# Side-chain replacements in a minibinder for a NIPSNAP family protein

The target is a NIPSNAP family protein from Ramlibacter henchirensis.

Target sequence: MRARPRARVDWPSRRCRVRRLVVGMGTENKLGANGMIFELKRYVAHDGKAEALQQRFADKTIPVFRRVGIDLVQCWTAPAEPGVFYYLVRFPDEAASKQAWAAFAADPDWKAAKEASEKDGPLLASQSTVRLEPTSFSPQHHG

Starting binder: SLEIFLASLTKRQYERLQEYMERLRKARSREEKLAIIEEMERYFADQYEVFEGFKEDLEEEFLN

Predicted complex (target, then binder):
Amino acid sequence: MRARPRARVDWPSRRCRVRRLVVGMGTENKLGANGMIFELKRYVAHDGKAEALQQRFADKTIPVFRRVGIDLVQCWTAPAEPGVFYYLVRFPDEAASKQAWAAFAADPDWKAAKEASEKDGPLLASQSTVRLEPTSFSPQHHG
Amino acid sequence: SLEIFLASLTKRQYERLQEYMERLRKARSREEKLAIIEEMERYFADQYEVFEGFKEDLEEEFLN
């Protein structure tokens, strides 16, 4: 996966991903077999649509995540950022992430929920995603 | 890929995609084309992961 202009911030992960792609031709099993990867998602709602966006997430999105194998770790709002919603998902590897998001995007219950909730336009104005990998000092449990 | 992205679209989204593609075809400047692609990225934010690959194809076709 190449990092496009949106990832033009000097991302240490971009260099790491490029190095992993080069090294990963011989070592991809180590990252995928033993490591979990995480994606921190930041959703920005259109003006006046934050409550609807979060309600759709709770009522429709989370059940679809469960069905397609997107492991939702936690979700949050941020008091300093009205209309912004964060959530963290995890996958065993990048291939699982790609497959799960493809299945999510094509899911008929999700597509029906999106259509029903967006008669007056999209709820989501923008999103960003940060790919994260655990450190050696990461806690084992979120207790 | 294009096939995965197309499979993700509602009917309304597919119709809107056709409108975007027509605007891209008619656009005359790089700046205009880039603005349209950025608008598409916002419109398809809910399926960004499947849109991302298509965006790369759009950029290659229309900006190069």

All structures here are computed models, and every binding outcome is predicted from them rather than measured.

## L9→I and Q13→F

Q: Are L9→I and Q13→F predicted to make the binder–target association less stable?

A: Yes, much less stable. In the starting binder, L9 hydrogen-bonds through its backbone to target K111, and Q13 rests against target K114. The variant has no reliable pose, and neither replacement can be blamed alone. The starting binder remains the parent, the best design so far.

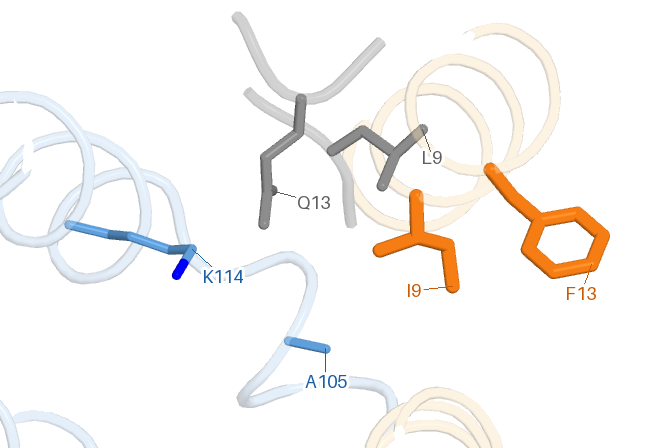
L9→I and Q13→F are overlaid on the parent's pose near target A105 and K114, with old side chains gray, new ones orange and target residues blue. The close-ups each come from a single predicted structure, whose polar contacts are dashed; some don't hold up in repeat predictions, and the text doesn't count them.

## Y48→E

Q: Is Y48→E expected to harm or help the complex?

A: It harms it greatly. Y48, in the binder's fourth helix, lies against Q127 on a target strand. With glutamate, no convincing pose emerges, perhaps because this spot tolerates negative charge poorly. The parent stays.

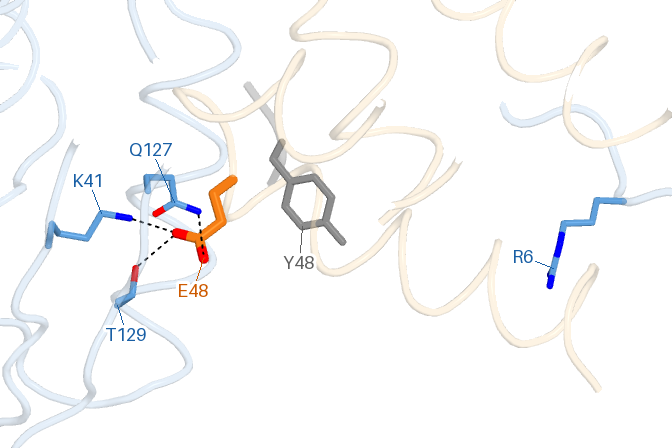
Y48→E is shown with target R6, K41, Q127 and T129.

## T10→I and E56→F

Q: Would the modelled binder bind better or worse after T10→I and E56→F?

A: Far worse. Binder loop residue T10 touches target K111 and hydrogen-bonds to target E115, while binder E56 has no steady contact. Isoleucine lacks threonine's hydroxyl, but either replacement could explain why the pose becomes uncertain. Both are dropped.

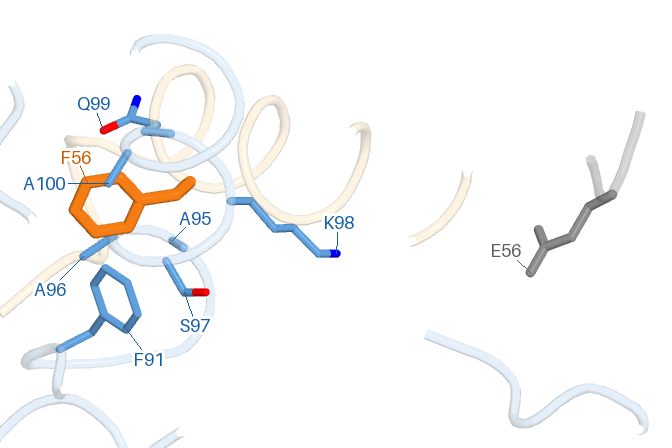
E56→F is overlaid on the parent's pose near target F91 and A95 through A100.

## Q13→E

Q: Does Q13→E improve predicted recognition of the target?

A: Yes, recognition improves. E13, in the binder's second helix, still lies against target K114 and now forms a salt bridge with it. The pose shifts, and binder D46 loses its own bridge to that lysine. The new pairing apparently outweighs both this loss and the nearby negative charge of target E118. This variant becomes the parent.

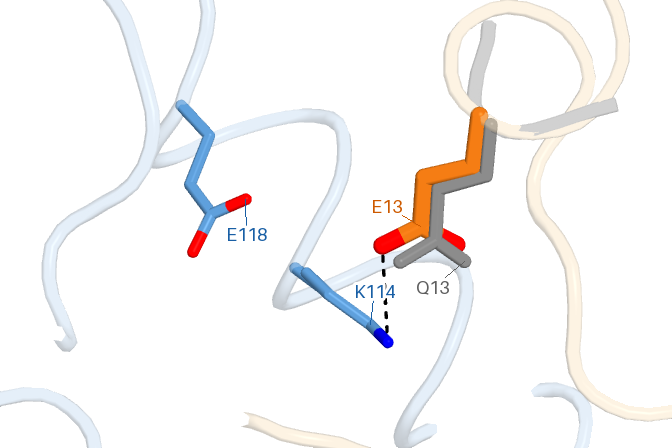
Q13→E is shown with target K114 and E118.

## Y48→T

Q: What happens to predicted binding when the binder carries Y48→T?

A: It probably stays level. The parent's Y48 touches target Q127 and T129, whereas threonine keeps only Q127 in a shifted pose. The aromatic ring seems dispensable, but the parent is retained.

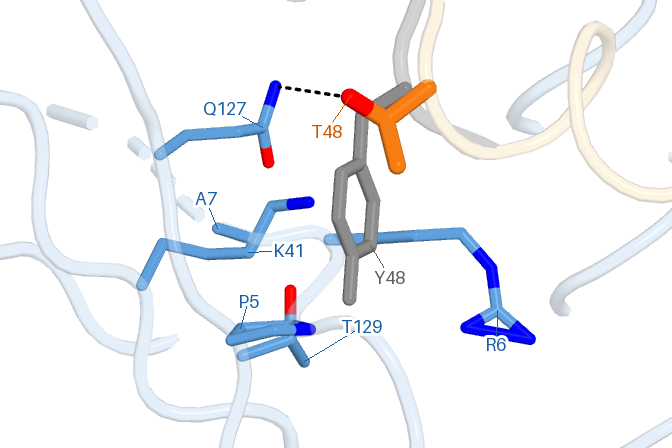
Y48→T is shown with target P5, R6, A7, K41, Q127 and T129.

## Y48→Q

Q: Does Y48→Q make the modelled association less stable?

A: No, it becomes more stable. Glutamine also keeps target Q127 and gives up T129, and binder E49 no longer sits close to the like charge of target E39. That relief may explain the gain. Given glutamate's earlier result, a neutral amide seems to suit this position better than an acid. Q48 is carried forward.

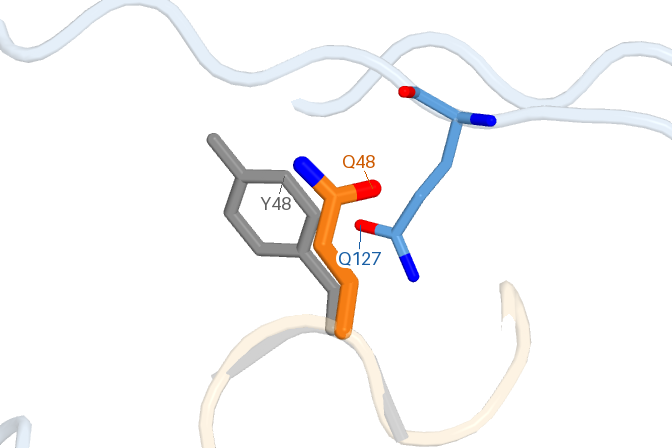
Y48→Q is shown with target Q127, the parent overlaid on the new pose.

## Q47→N

Q: Is Q47→N harmful or helpful to the predicted complex?

A: Harmful. Binder loop residue Q47 hydrogen-bonds to target K114. The shorter asparagine instead bonds to target W110 and touches A105, and binder E49 again approaches target E39. The new contacts apparently do not repay the lost bond and renewed repulsion. Q47 stays.

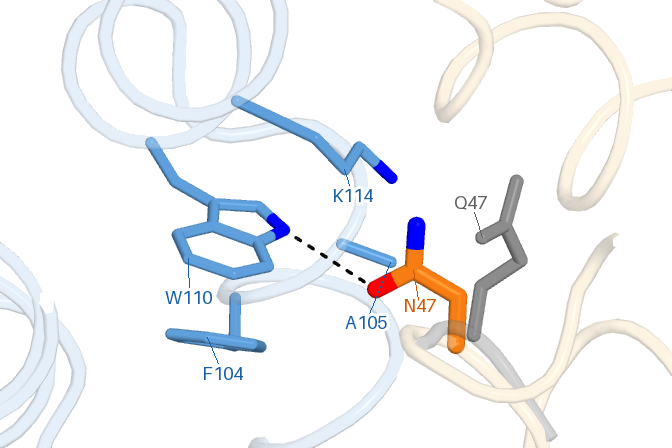
Q47→N is shown with target F104, A105, W110 and K114.

## L2→M and S8→M

Q: Is the binder expected to bind better or worse after L2→M and S8→M?

A: Much worse. In the binder's first helix, position 2 has no steady contact either way, while M8 extends serine's contact with target A105 to A102. The pose shifts: binder K11 and R12 gain backbone bonds to target E115, but binder A45 leaves target L124, and binder D46 leaves target W110 and K114. Bulk at position 8 may displace that loop, though the replacements are not separated. Neither is kept.

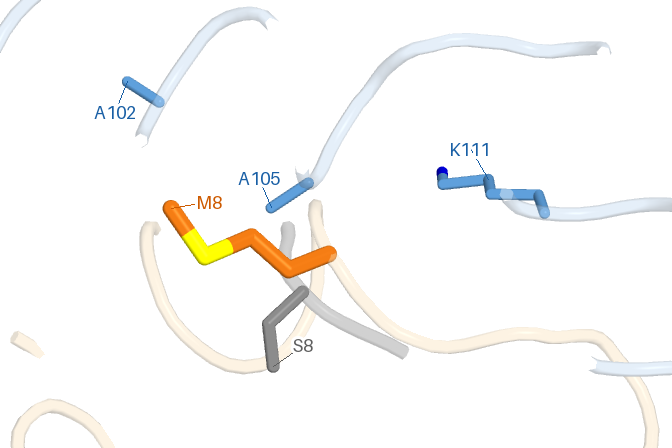
S8→M is shown with target A102, A105 and K111, the parent overlaid on the new pose.

## L9→M and E56→Q

Q: Do L9→M and E56→Q confer better recognition in the model?

A: No, it worsens sharply. Binder M9 makes a backbone hydrogen bond to target K111, which the parent's L9 only grazes, and binder position 56 still lacks steady contact. In the shifted pose, binder D46 trades its salt bridge with target R56 for one with K114 and stops packing against W110 and K114. These losses may be the cost, but cannot be assigned to either replacement. The parent stands.

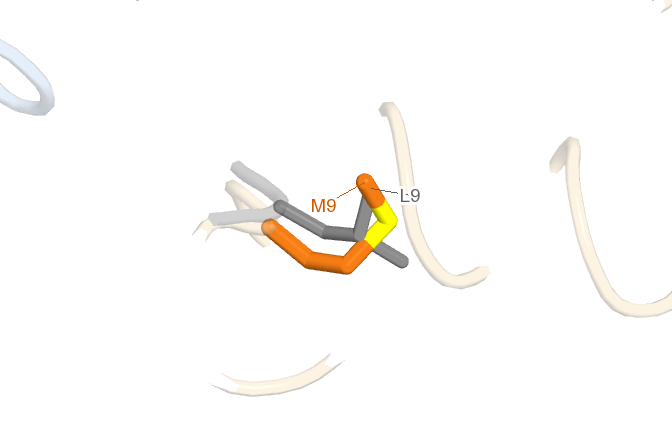
L9→M is shown with no target residue close enough to draw.

## E15→K and D46→N

Q: What is predicted for binding when the binder carries E15→K and D46→N?

A: Binding probably improves. Binder position 15 has no steady contact before or after. In the binder's loop, D46 forms a salt bridge with target R56 but sits near the acidic E118. N46 hydrogen-bonds to both and still rests on target W110 and K114, though no longer on L124. Binder S8 also gains a backbone bond to target K114. Turning a repulsion into a hydrogen bond is a plausible cause, but K15 may contribute. Both replacements enter the parent.

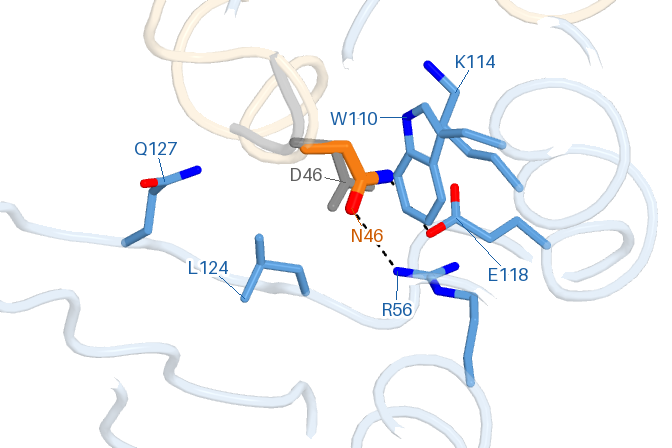
D46→N is shown with target R56, W110, K114, E118, L124 and Q127.

## E13→M

Q: Is E13→M expected to destabilize the association?

A: Yes, severely. Methionine cannot keep binder E13's salt bridge to target K114, and the model finds no dependable pose. Since glutamine was tolerated earlier, this position seems to need polarity, with negative charge preferred. E13 stays.

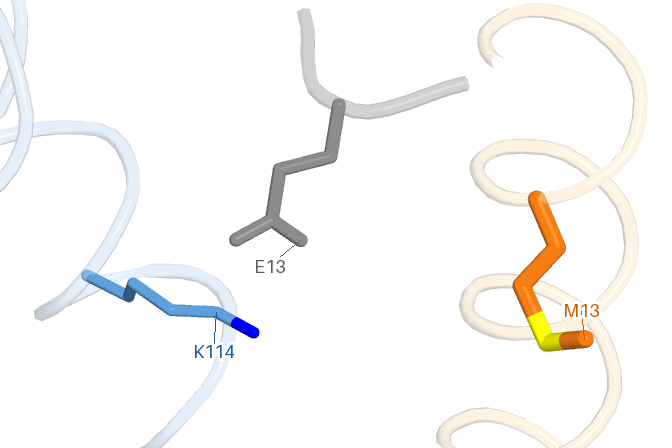
E13→M is overlaid on the parent's pose beside target K114.

## V50→I

Q: Does V50→I harm or help the modelled complex?

A: It does great harm. V50, in the binder's fourth helix, sits against A102 and A105 on a target helix. Isoleucine adds just one carbon, yet leaves the placement uncertain, suggesting a tight fit. Valine is retained.

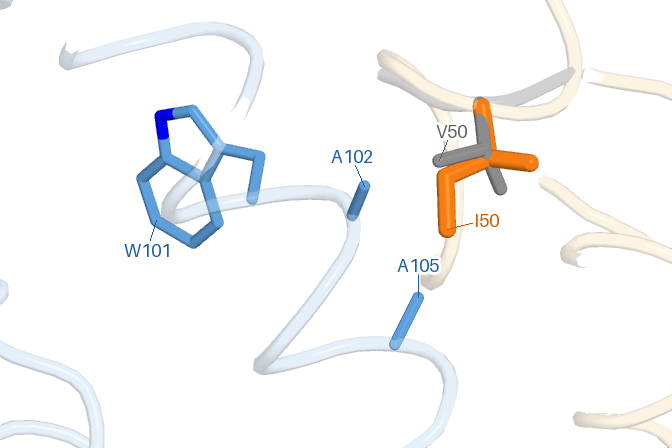
V50→I is overlaid on the parent's pose near target W101, A102 and A105.

## L9→V

Q: Would predicted binding be better or worse after L9→V?

A: Neither; it should be similar. Binder V9 keeps the backbone bond to target K111, although the pose shifts and binder I4 leaves target A102. A backbone bond needs no particular side chain, which may explain the tolerance. The parent keeps leucine.

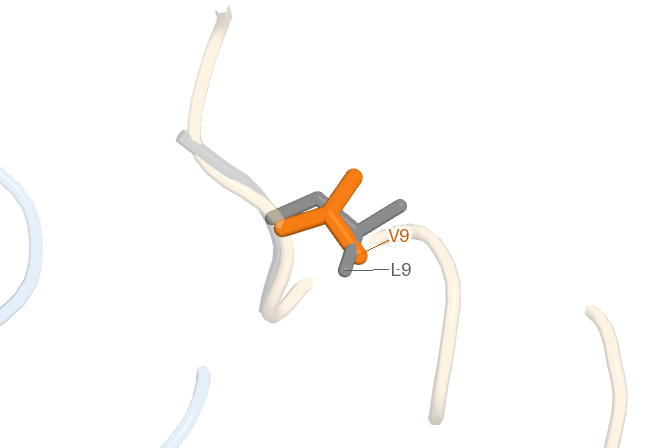
L9→V is shown with the parent overlaid on the new pose and no target residue close enough to draw.

## S8→Y

Q: Is S8→Y predicted to improve recognition of the target?

A: No, recognition becomes far poorer. Binder S8 nestles against target A105 and makes a backbone bond to K114. Tyrosine yields no trustworthy pose. Together with the methionine variant, this suggests little room for bulk. S8 stays.

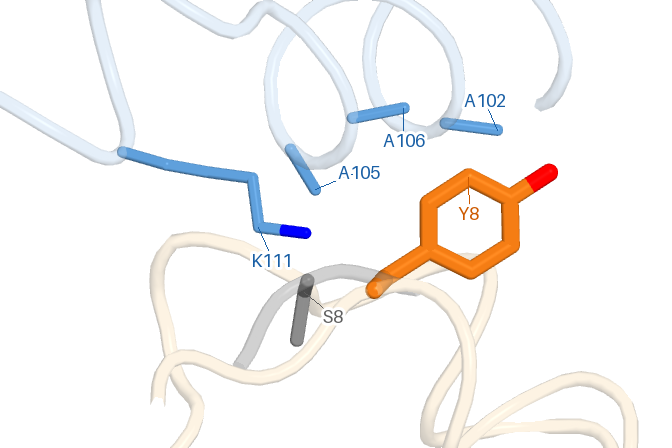
S8→Y is shown with target A102, A105, A106 and K111.

## N46→R and E49→M

Q: What happens to computed binding with N46→R and E49→M?

A: It deteriorates greatly. Binder N46 bonds to target R56 and E118, while binder E49 forms a salt bridge with target K41 and lies against W101. Arginine would bring positive charge near target R56 and K114, and methionine cannot form the bridge. Either could explain the lack of a settled pose. Both are discarded.

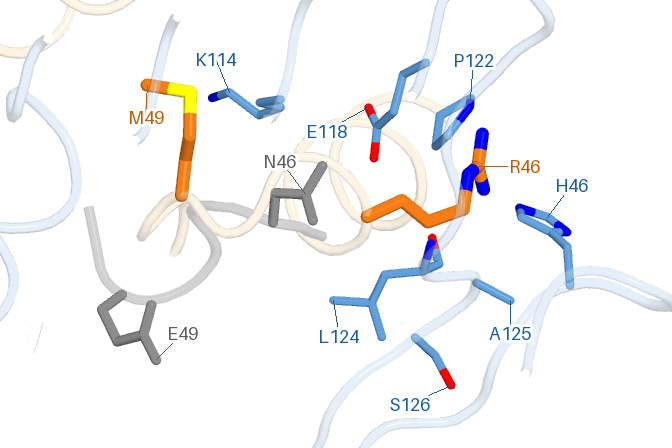
N46→R and E49→M are overlaid on the parent's pose near target H46, K114, E118, P122, L124, A125 and S126.

## Y43→R

Q: Does Y43→R make the predicted association less stable?

A: Yes, by a wide margin. Y43, in the binder's third helix, rests on P122 in a target loop. Aromatic rings pack well against proline, and flexible, charged arginine is probably a poor substitute. No reliable pose remains, and Y43 is kept.

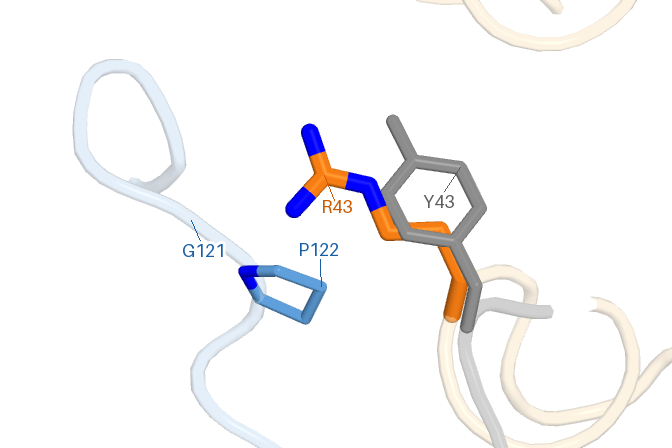
Y43→R is overlaid on the parent's pose near target G121 and P122.

## A45→R

Q: Is A45→R expected to be harmful or helpful to the complex?

A: Very harmful. Binder loop residue A45 touches target L124 and makes a backbone bond to Q127, whereas arginine merely brushes Q127. The pose shifts: binder T10 moves from target K111 to K114, and binder K11 and R12 gain backbone bonds to target E115. However, binder S8 loses its bond to target K114, and binder E13 no longer packs there. Arginine seems too large for this site, so the parent stays.

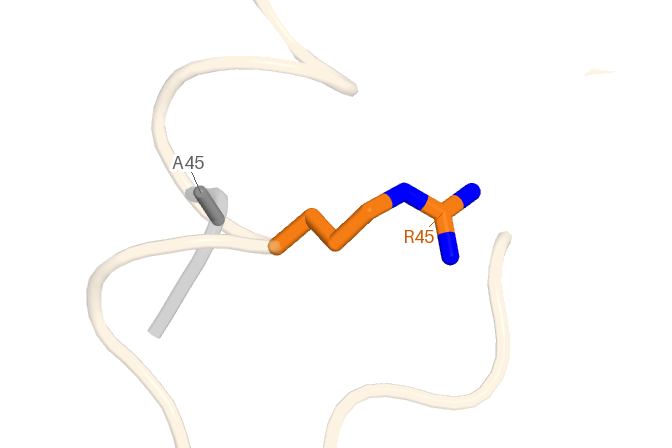
A45→R is shown with the parent overlaid on the new pose and no target residue close enough to draw.

## What the target wants from a binder

The best design carries Q13→E, E15→K, D46→N and Y48→Q. It is predicted to bind far better than the starting binder, with a confidently modelled interface.

Final binder: SLEIFLASLTKREYKRLQEYMERLRKARSREEKLAIIEEMERYFANQQEVFEGFKEDLEEEFLN

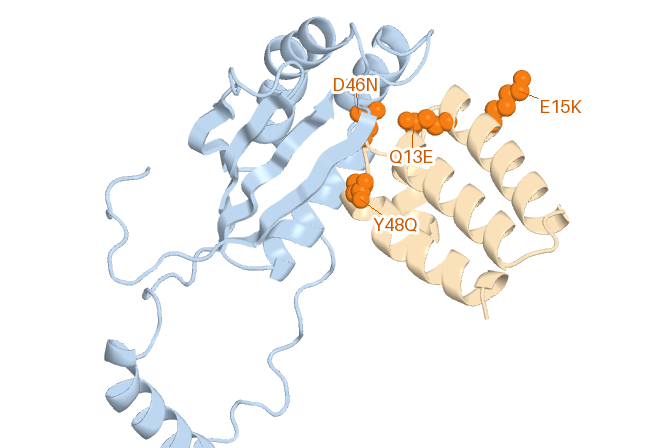
The final complex is shown with the target pale blue, the binder pale orange and the side chains that differ from the start as orange spheres.

The predictions favor polar partners around target K114: an acid at binder position 13, a glutamine at 47 and a neutral amide at 46 that also links target R56 and E118. The evidence for N46 comes only in combination with K15. Binder Q48 suits target Q127, and binder E49 pairs with target K41, though its contribution is never isolated.

They also favor compact side chains where the surfaces meet closely, with binder S8 and V50 against the target's A102–A105 patch and binder A45 against target L124. An aromatic ring at binder position 43 covers target P122. Binder residues 7 to 10 line up along target K111, largely through backbone bonds, and position 9 accepts leucine or valine.

The changes to avoid, according to these models, are added bulk at binder positions 8, 45 and 50, a hydrophobic side chain at 13, arginine at 43, shortening to asparagine at 47 and an acid at 48.